The target is the exodeoxyribonuclease 7 small subunit from Acidobacteriota.

Target sequence: MTNPNPSFDDGLDRLEALVQRLEAGNLGLEDALREFEEGVGLSRTLQQQLAAAQRRVEVLKQGLGGEYRAEPLEGDQA

Starting minibinder sequence: MSPGDREEERRRIRARKEELYARALRLIILINKAQRQIRIDPGASPAQARHLSSLQAELAETLAELGALP

All structures and binding outcomes here are computed predictions, not measurements.

## Trial 1: Leu25→Arg

Q: Could Leu25→Arg cost the binder some of its grip on the target?

A: Yes, the predicted grip is far looser than that of the parent, the best design so far. Binder Leu25, in the first helix, rests against target Val19, Leu22, Phe36 and Gly39. Arginine yields no reliable binding pose, probably because a long, charged side chain suits this greasy patch poorly.

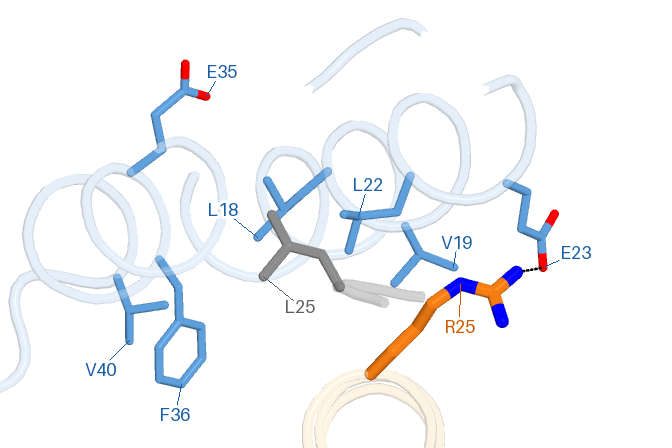
Leu25→Arg near target Val19, Leu22 and Phe36, with the old side chain gray, the new one orange and target residues blue. These views use one predicted model apiece and draw its polar contacts as dashes; some don't hold up in repeat predictions, and the text doesn't count them.

## Trial 2: Arg36→Ile

Q: May I ask whether Arg36→Ile is bad news for binding?

A: Yes, predicted binding weakens. Binder Arg36 forms a salt bridge with target Asp9 and lies against target Phe8 and Leu50. Isoleucine cannot pair with a charge, which may explain the loss, though its placement is uncertain.

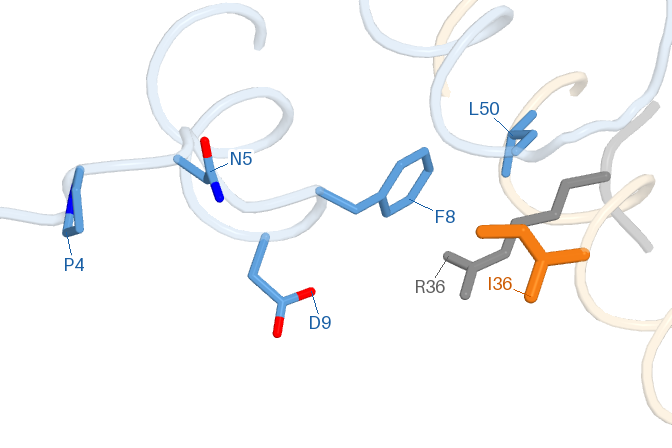
Arg36→Ile beside target Phe8, Asp9 and Leu50.

## Trial 3: Leu25→Phe

Q: Is complex formation favoured or disfavoured by Leu25→Phe?

A: Strongly disfavoured in the prediction, with no dependable pose. Phenylalanine is hydrophobic like leucine, so the likely trouble is fitting a rigid ring among target Val19, Leu22 and Phe36.

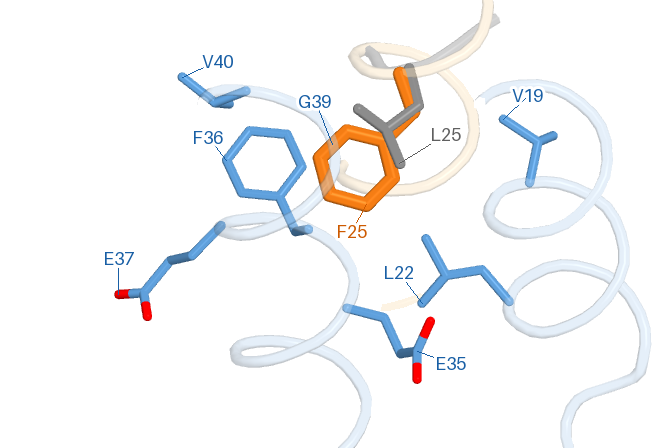
Leu25→Phe, overlaid on the parent's pose, near target Val19, Leu22 and Phe36.

## Trial 4: Leu25→Ser

Q: What verdict would you give Leu25→Ser?

A: Unfavourable; modelled binding goes down, though less than with arginine or phenylalanine. The pose is uncertain, but small, polar serine presumably leaves the target's hydrophobic patch unfilled.

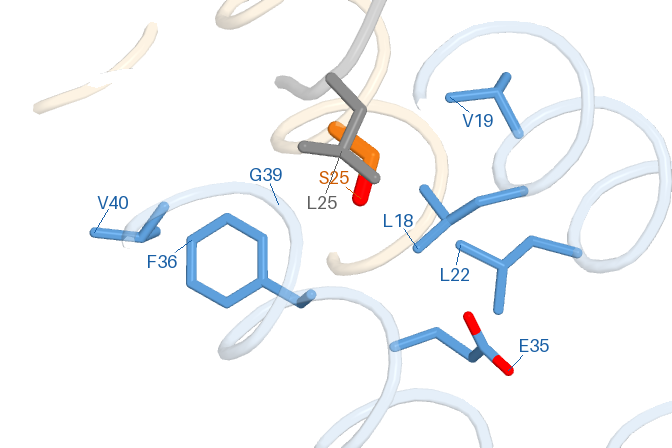
Leu25→Ser facing target Val19, Leu22 and Phe36.

## Trial 5: Positions 18, 28, 29 and 32

Q: Could Glu18→Gln, Ile28→Pro, Ile29→Glu and Asn32→Lys together loosen the binder's hold?

A: Yes, the predicted hold loosens greatly, and no convincing complex emerges. In the parent, Ile29 touches target Leu15 and Glu16, while binder Asn32 hydrogen-bonds to target Ser43 and Gln47. Proline may disrupt the helix, and the new glutamate may repel target Glu16, but no single edit can be blamed.

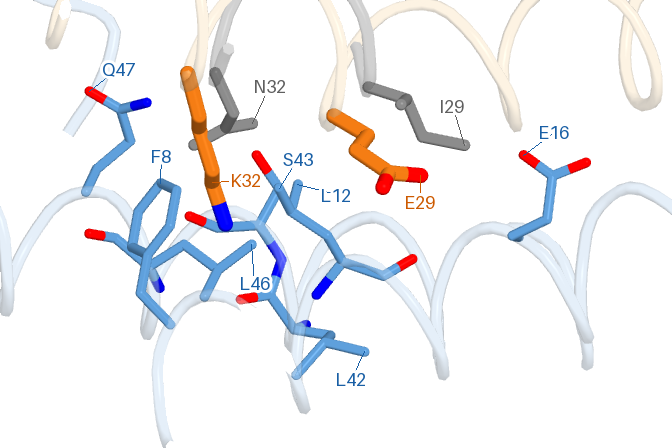
Asn32→Lys and Ile29→Glu, overlaid on the parent's pose, near target Glu16, Ser43 and Gln47.

## Trial 6: Positions 21, 26, 35 and 36

Q: Would you say Tyr21→Arg, Arg26→Lys, Gln35→Glu and Arg36→Ala are bad news?

A: Yes, very bad news for predicted binding, leaving the pose unresolved. The set puts a charge where binder Tyr21 meets target Leu22, Ala32, Leu33 and Phe36, and removes the salt bridge to target Asp9. Either could contribute.

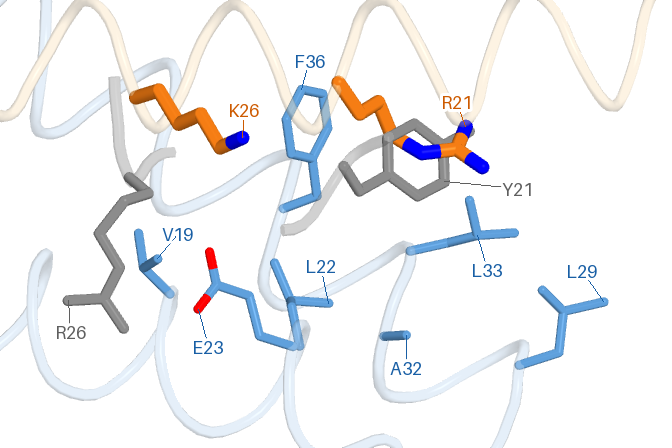
Tyr21→Arg and Arg26→Lys near target Glu23, Leu33 and Phe36.

## Trial 7: Asn32→Asp

Q: Does Asn32→Asp favour or disfavour the complex?

A: It heavily disfavours the modelled complex, and the binder cannot be placed reliably. Aspartate keeps asparagine's size but swaps a hydrogen-bond donor for negative charge. The site beside target Ser43, Leu46 and Gln47 seems to prefer the neutral amide.

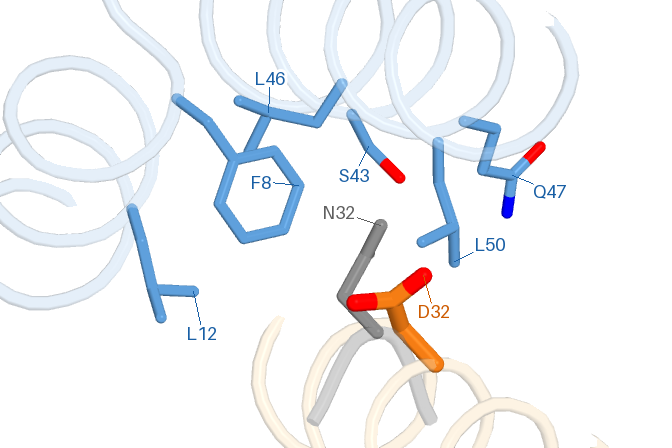
Asn32→Asp beside target Ser43, Leu46 and Gln47.

## Trial 8: Gln35→Met

Q: How would you judge Gln35→Met?

A: Neutral; computed binding is flat, and the starting design remains the parent. A hydrogen bond to target Gln47 gives way to packing against target Gln54, and binder Ile38 and Asp41 gain backbone hydrogen bonds to target Arg56. The gains and loss may cancel.

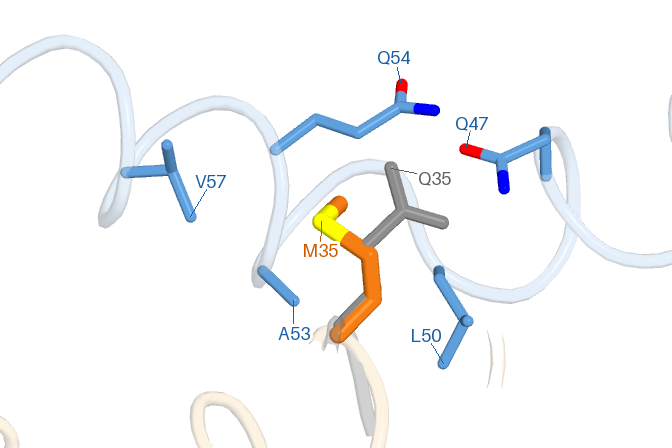
Gln35→Met near target Gln47 and Gln54, with the parent overlaid on the new pose.

## Trial 9: Arg39→Phe

Q: Could Arg39→Phe cost the binder some grip?

A: No, the predicted grip tightens, and this variant becomes the parent. Arginine touches target Leu50 and hydrogen-bonds to its backbone, whereas phenylalanine spreads across target Leu50, Ala53, Gln54 and Val57. Covering this largely nonpolar surface plausibly outweighs the lost bond. Farther away, binder Glu18, Tyr21 and Ala22 also gain contacts.

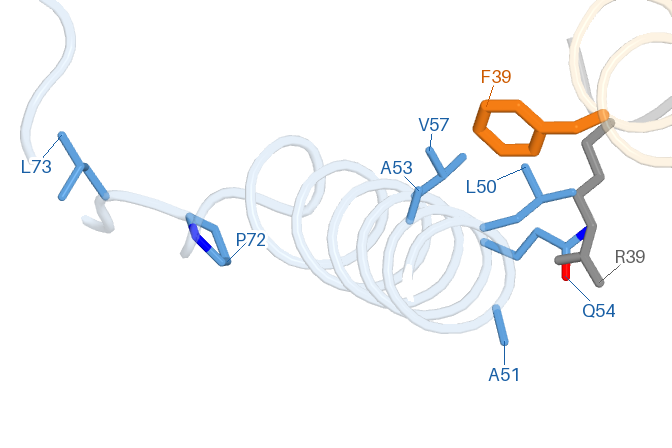
Arg39→Phe against target Leu50, Ala53, Gln54 and Val57.

## Trial 10: Positions 14, 35, 36 and 39

Q: If I may ask, are Arg14→Tyr, Gln35→Ser, Arg36→Phe and Phe39→Val bad news?

A: Yes, expected binding falls. Contacts at binder positions 14 and 35 hardly change. Binder Phe36 touches target Phe8 and Leu50 but forfeits the salt bridge to target Asp9, while binder Val39 falls short of target Val57. Both losses are suspects.

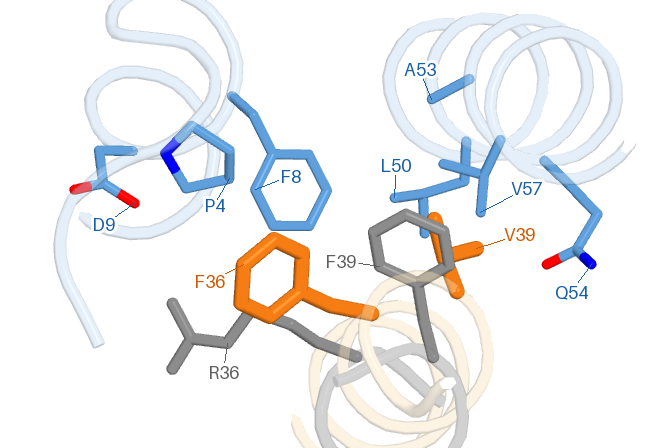
Phe39→Val and Arg36→Phe near target Phe8, Asp9 and Val57.

## Trial 11: Ile29→His

Q: Is association favoured or disfavoured by Ile29→His?

A: Sharply disfavoured, the prediction says, and no trustworthy pose appears. The parent's Ile29 nestles against target Leu15, Glu16 and Val19, where a flat, polar ring probably fits badly.

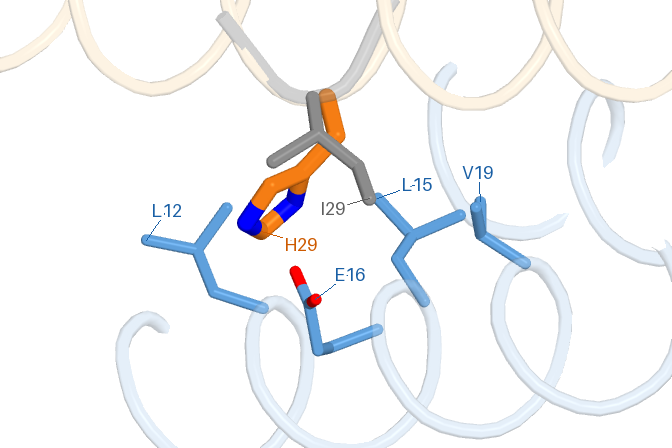
Ile29→His, overlaid on the parent's pose, near target Leu15, Glu16 and Val19.

## Trial 12: Glu18→Ile

Q: What is your verdict on Glu18→Ile?

A: Favourable; predicted binding goes up, and the edit joins the parent. Glutamate touches target Gly28 and Leu29, hydrogen-bonding to the latter's backbone. Isoleucine instead leans on target Leu29 and Ala32, nonpolar neighbours that likely prefer hydrocarbon to charge.

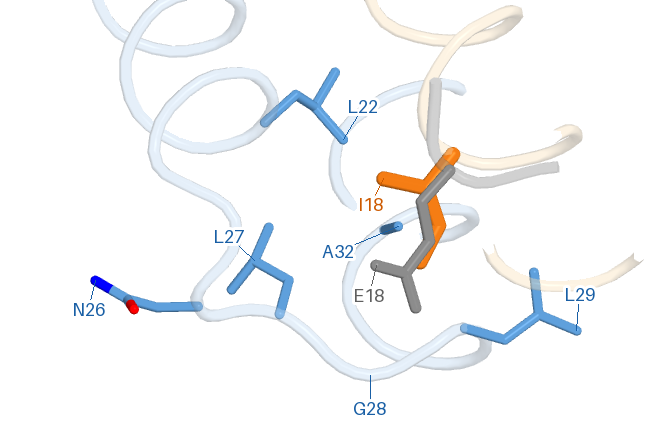
Glu18→Ile beside target Gly28, Leu29 and Ala32.

## Trial 13: Tyr21→Met

Q: Might Tyr21→Met weaken the binder's grip?

A: No, the modelled grip stays about the same, so the parent stands. Methionine loses target Leu22 but keeps target Ala32, Leu33 and Phe36, suggesting that hydrophobic packing here needs no ring.

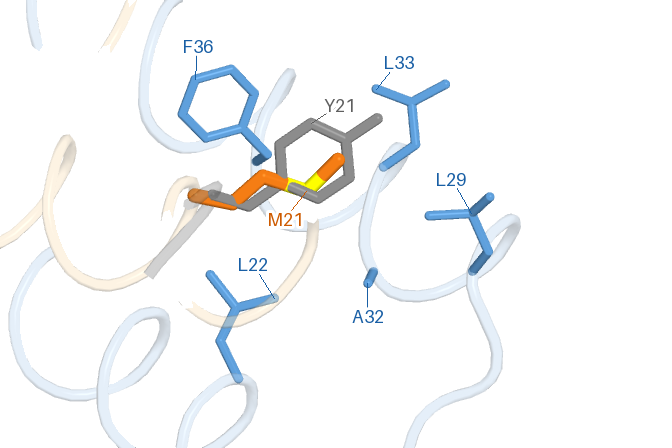
Tyr21→Met against target Ala32, Leu33 and Phe36.

## Trial 14: Ala22→Tyr

Q: May I ask whether Ala22→Tyr spells bad news?

A: Yes, predicted binding drops steeply. Alanine touches target Leu22; tyrosine adds target Val19 and Glu23, hydrogen-bonding to the latter. However, binder Tyr21 loses target Leu22, and binder Arg26 loses its salt bridge to target Glu16. Crowding is possible, though the contacts alone do not explain so large a drop.

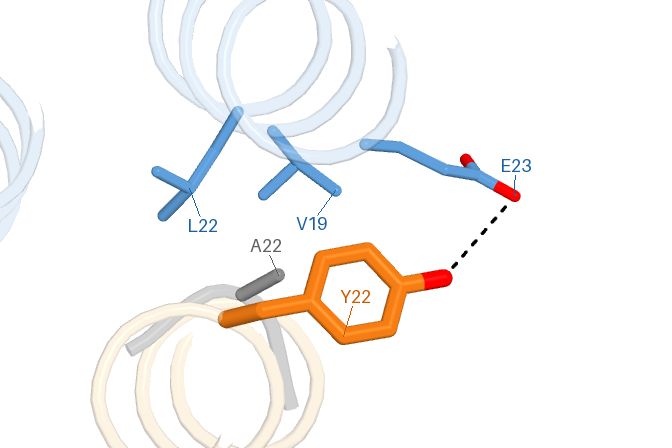
Ala22→Tyr beside target Val19, Leu22 and Glu23.

## Trial 15: Positions 21, 26, 28 and 42

Q: Is complex formation favoured or disfavoured by Tyr21→Met, Arg26→Lys, Ile28→Glu and Pro42→Gly?

A: Favoured in the prediction, and all four enter the parent. Binder Ile28 only grazes the target, whereas Glu28 hydrogen-bonds to target Ser43 and Gln47. Binder Lys26 keeps the salt bridge to target Glu23 but not Glu16. Binder Met21 packs as in trial 13, and Gly42, in the binder's loop, makes no lasting contact. The new hydrogen bonds may help, but no variant isolates them.

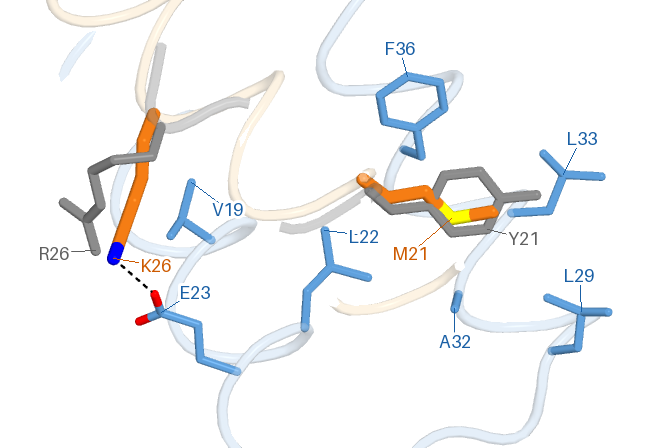
Tyr21→Met and Arg26→Lys near target Val19, Glu23 and Phe36.

## Trial 16: Leu25→Trp

Q: What verdict does Leu25→Trp deserve?

A: Very unfavourable; computed binding plunges. Tryptophan reaches target Leu18, Leu22 and Glu35 but gives up leucine's contacts with target Gly39 and Val40. Binder Ile18 also loses target Ala32, and binder Arg36 loses target Leu50, suggesting that the bulky ring shifts the helix.

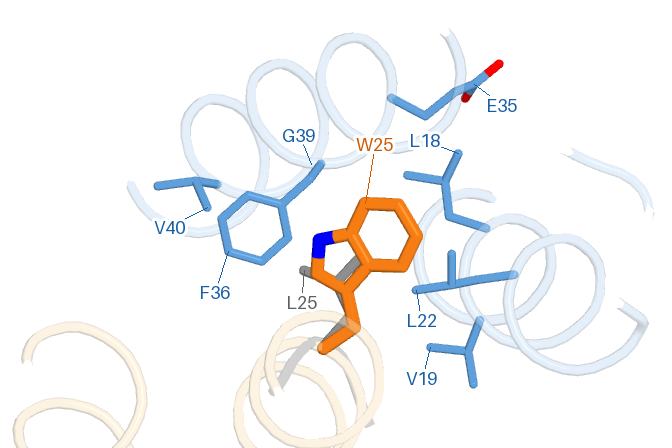
Leu25→Trp among target Leu18, Leu22, Phe36 and Val40.

## Trial 17: Ile29→Val

Q: Could Ile29→Val cost the binder some of its hold?

A: No, the predicted hold is much as before, and the parent keeps isoleucine. Valine still meets target Leu15 and Glu16, so a smaller branched side chain apparently suffices, despite some contacts shifting elsewhere.

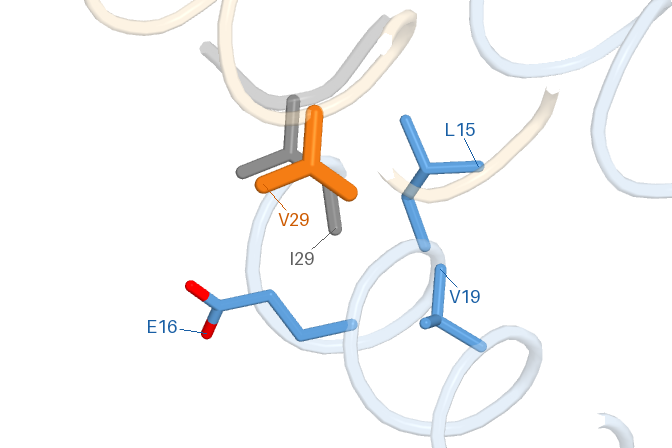
Ile29→Val beside target Leu15, Glu16 and Val19.

## What the target wants

The best design comes from trial 15 and is predicted to bind far better than the start. It carries Glu18→Ile, Tyr21→Met, Arg26→Lys, Ile28→Glu, Arg39→Phe and Pro42→Gly.

Final sequence: MSPGDREEERRRIRARKIELMARALKLEILINKAQRQIFIDGGASPAQARHLSSLQAELAETLAELGALP

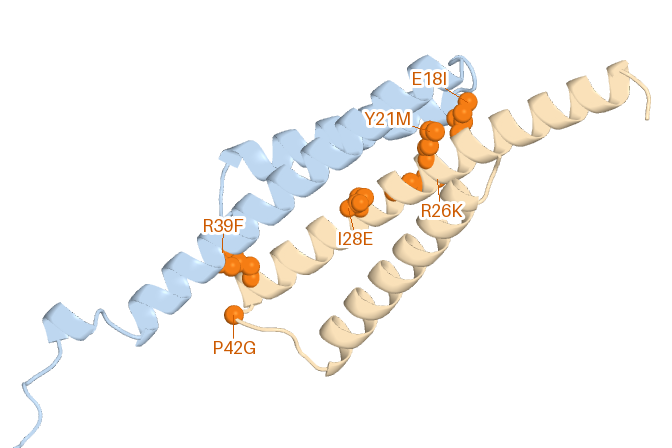
The final complex, with the target pale blue, the binder pale orange and side chains that differ from the start as orange spheres.

The predictions favour a hydrophobic stripe along the binder's first helix: isoleucine at 18, methionine or tyrosine at 21, small alanine at 22, leucine at 25, isoleucine or valine at 29, and phenylalanine at 39. Alongside it, they favour a neutral amide at 32 for target Ser43 and arginine at 36 for target Asp9. Lysine at 26 and glutamate at 28 supply further polar contacts, though they are supported only as part of a group.

The changes to avoid, by the same predictions, are a bulky ring at 22, aromatic, charged or small polar replacements at 25, histidine at 29, aspartate at 32, and loss of the positive charge at 36.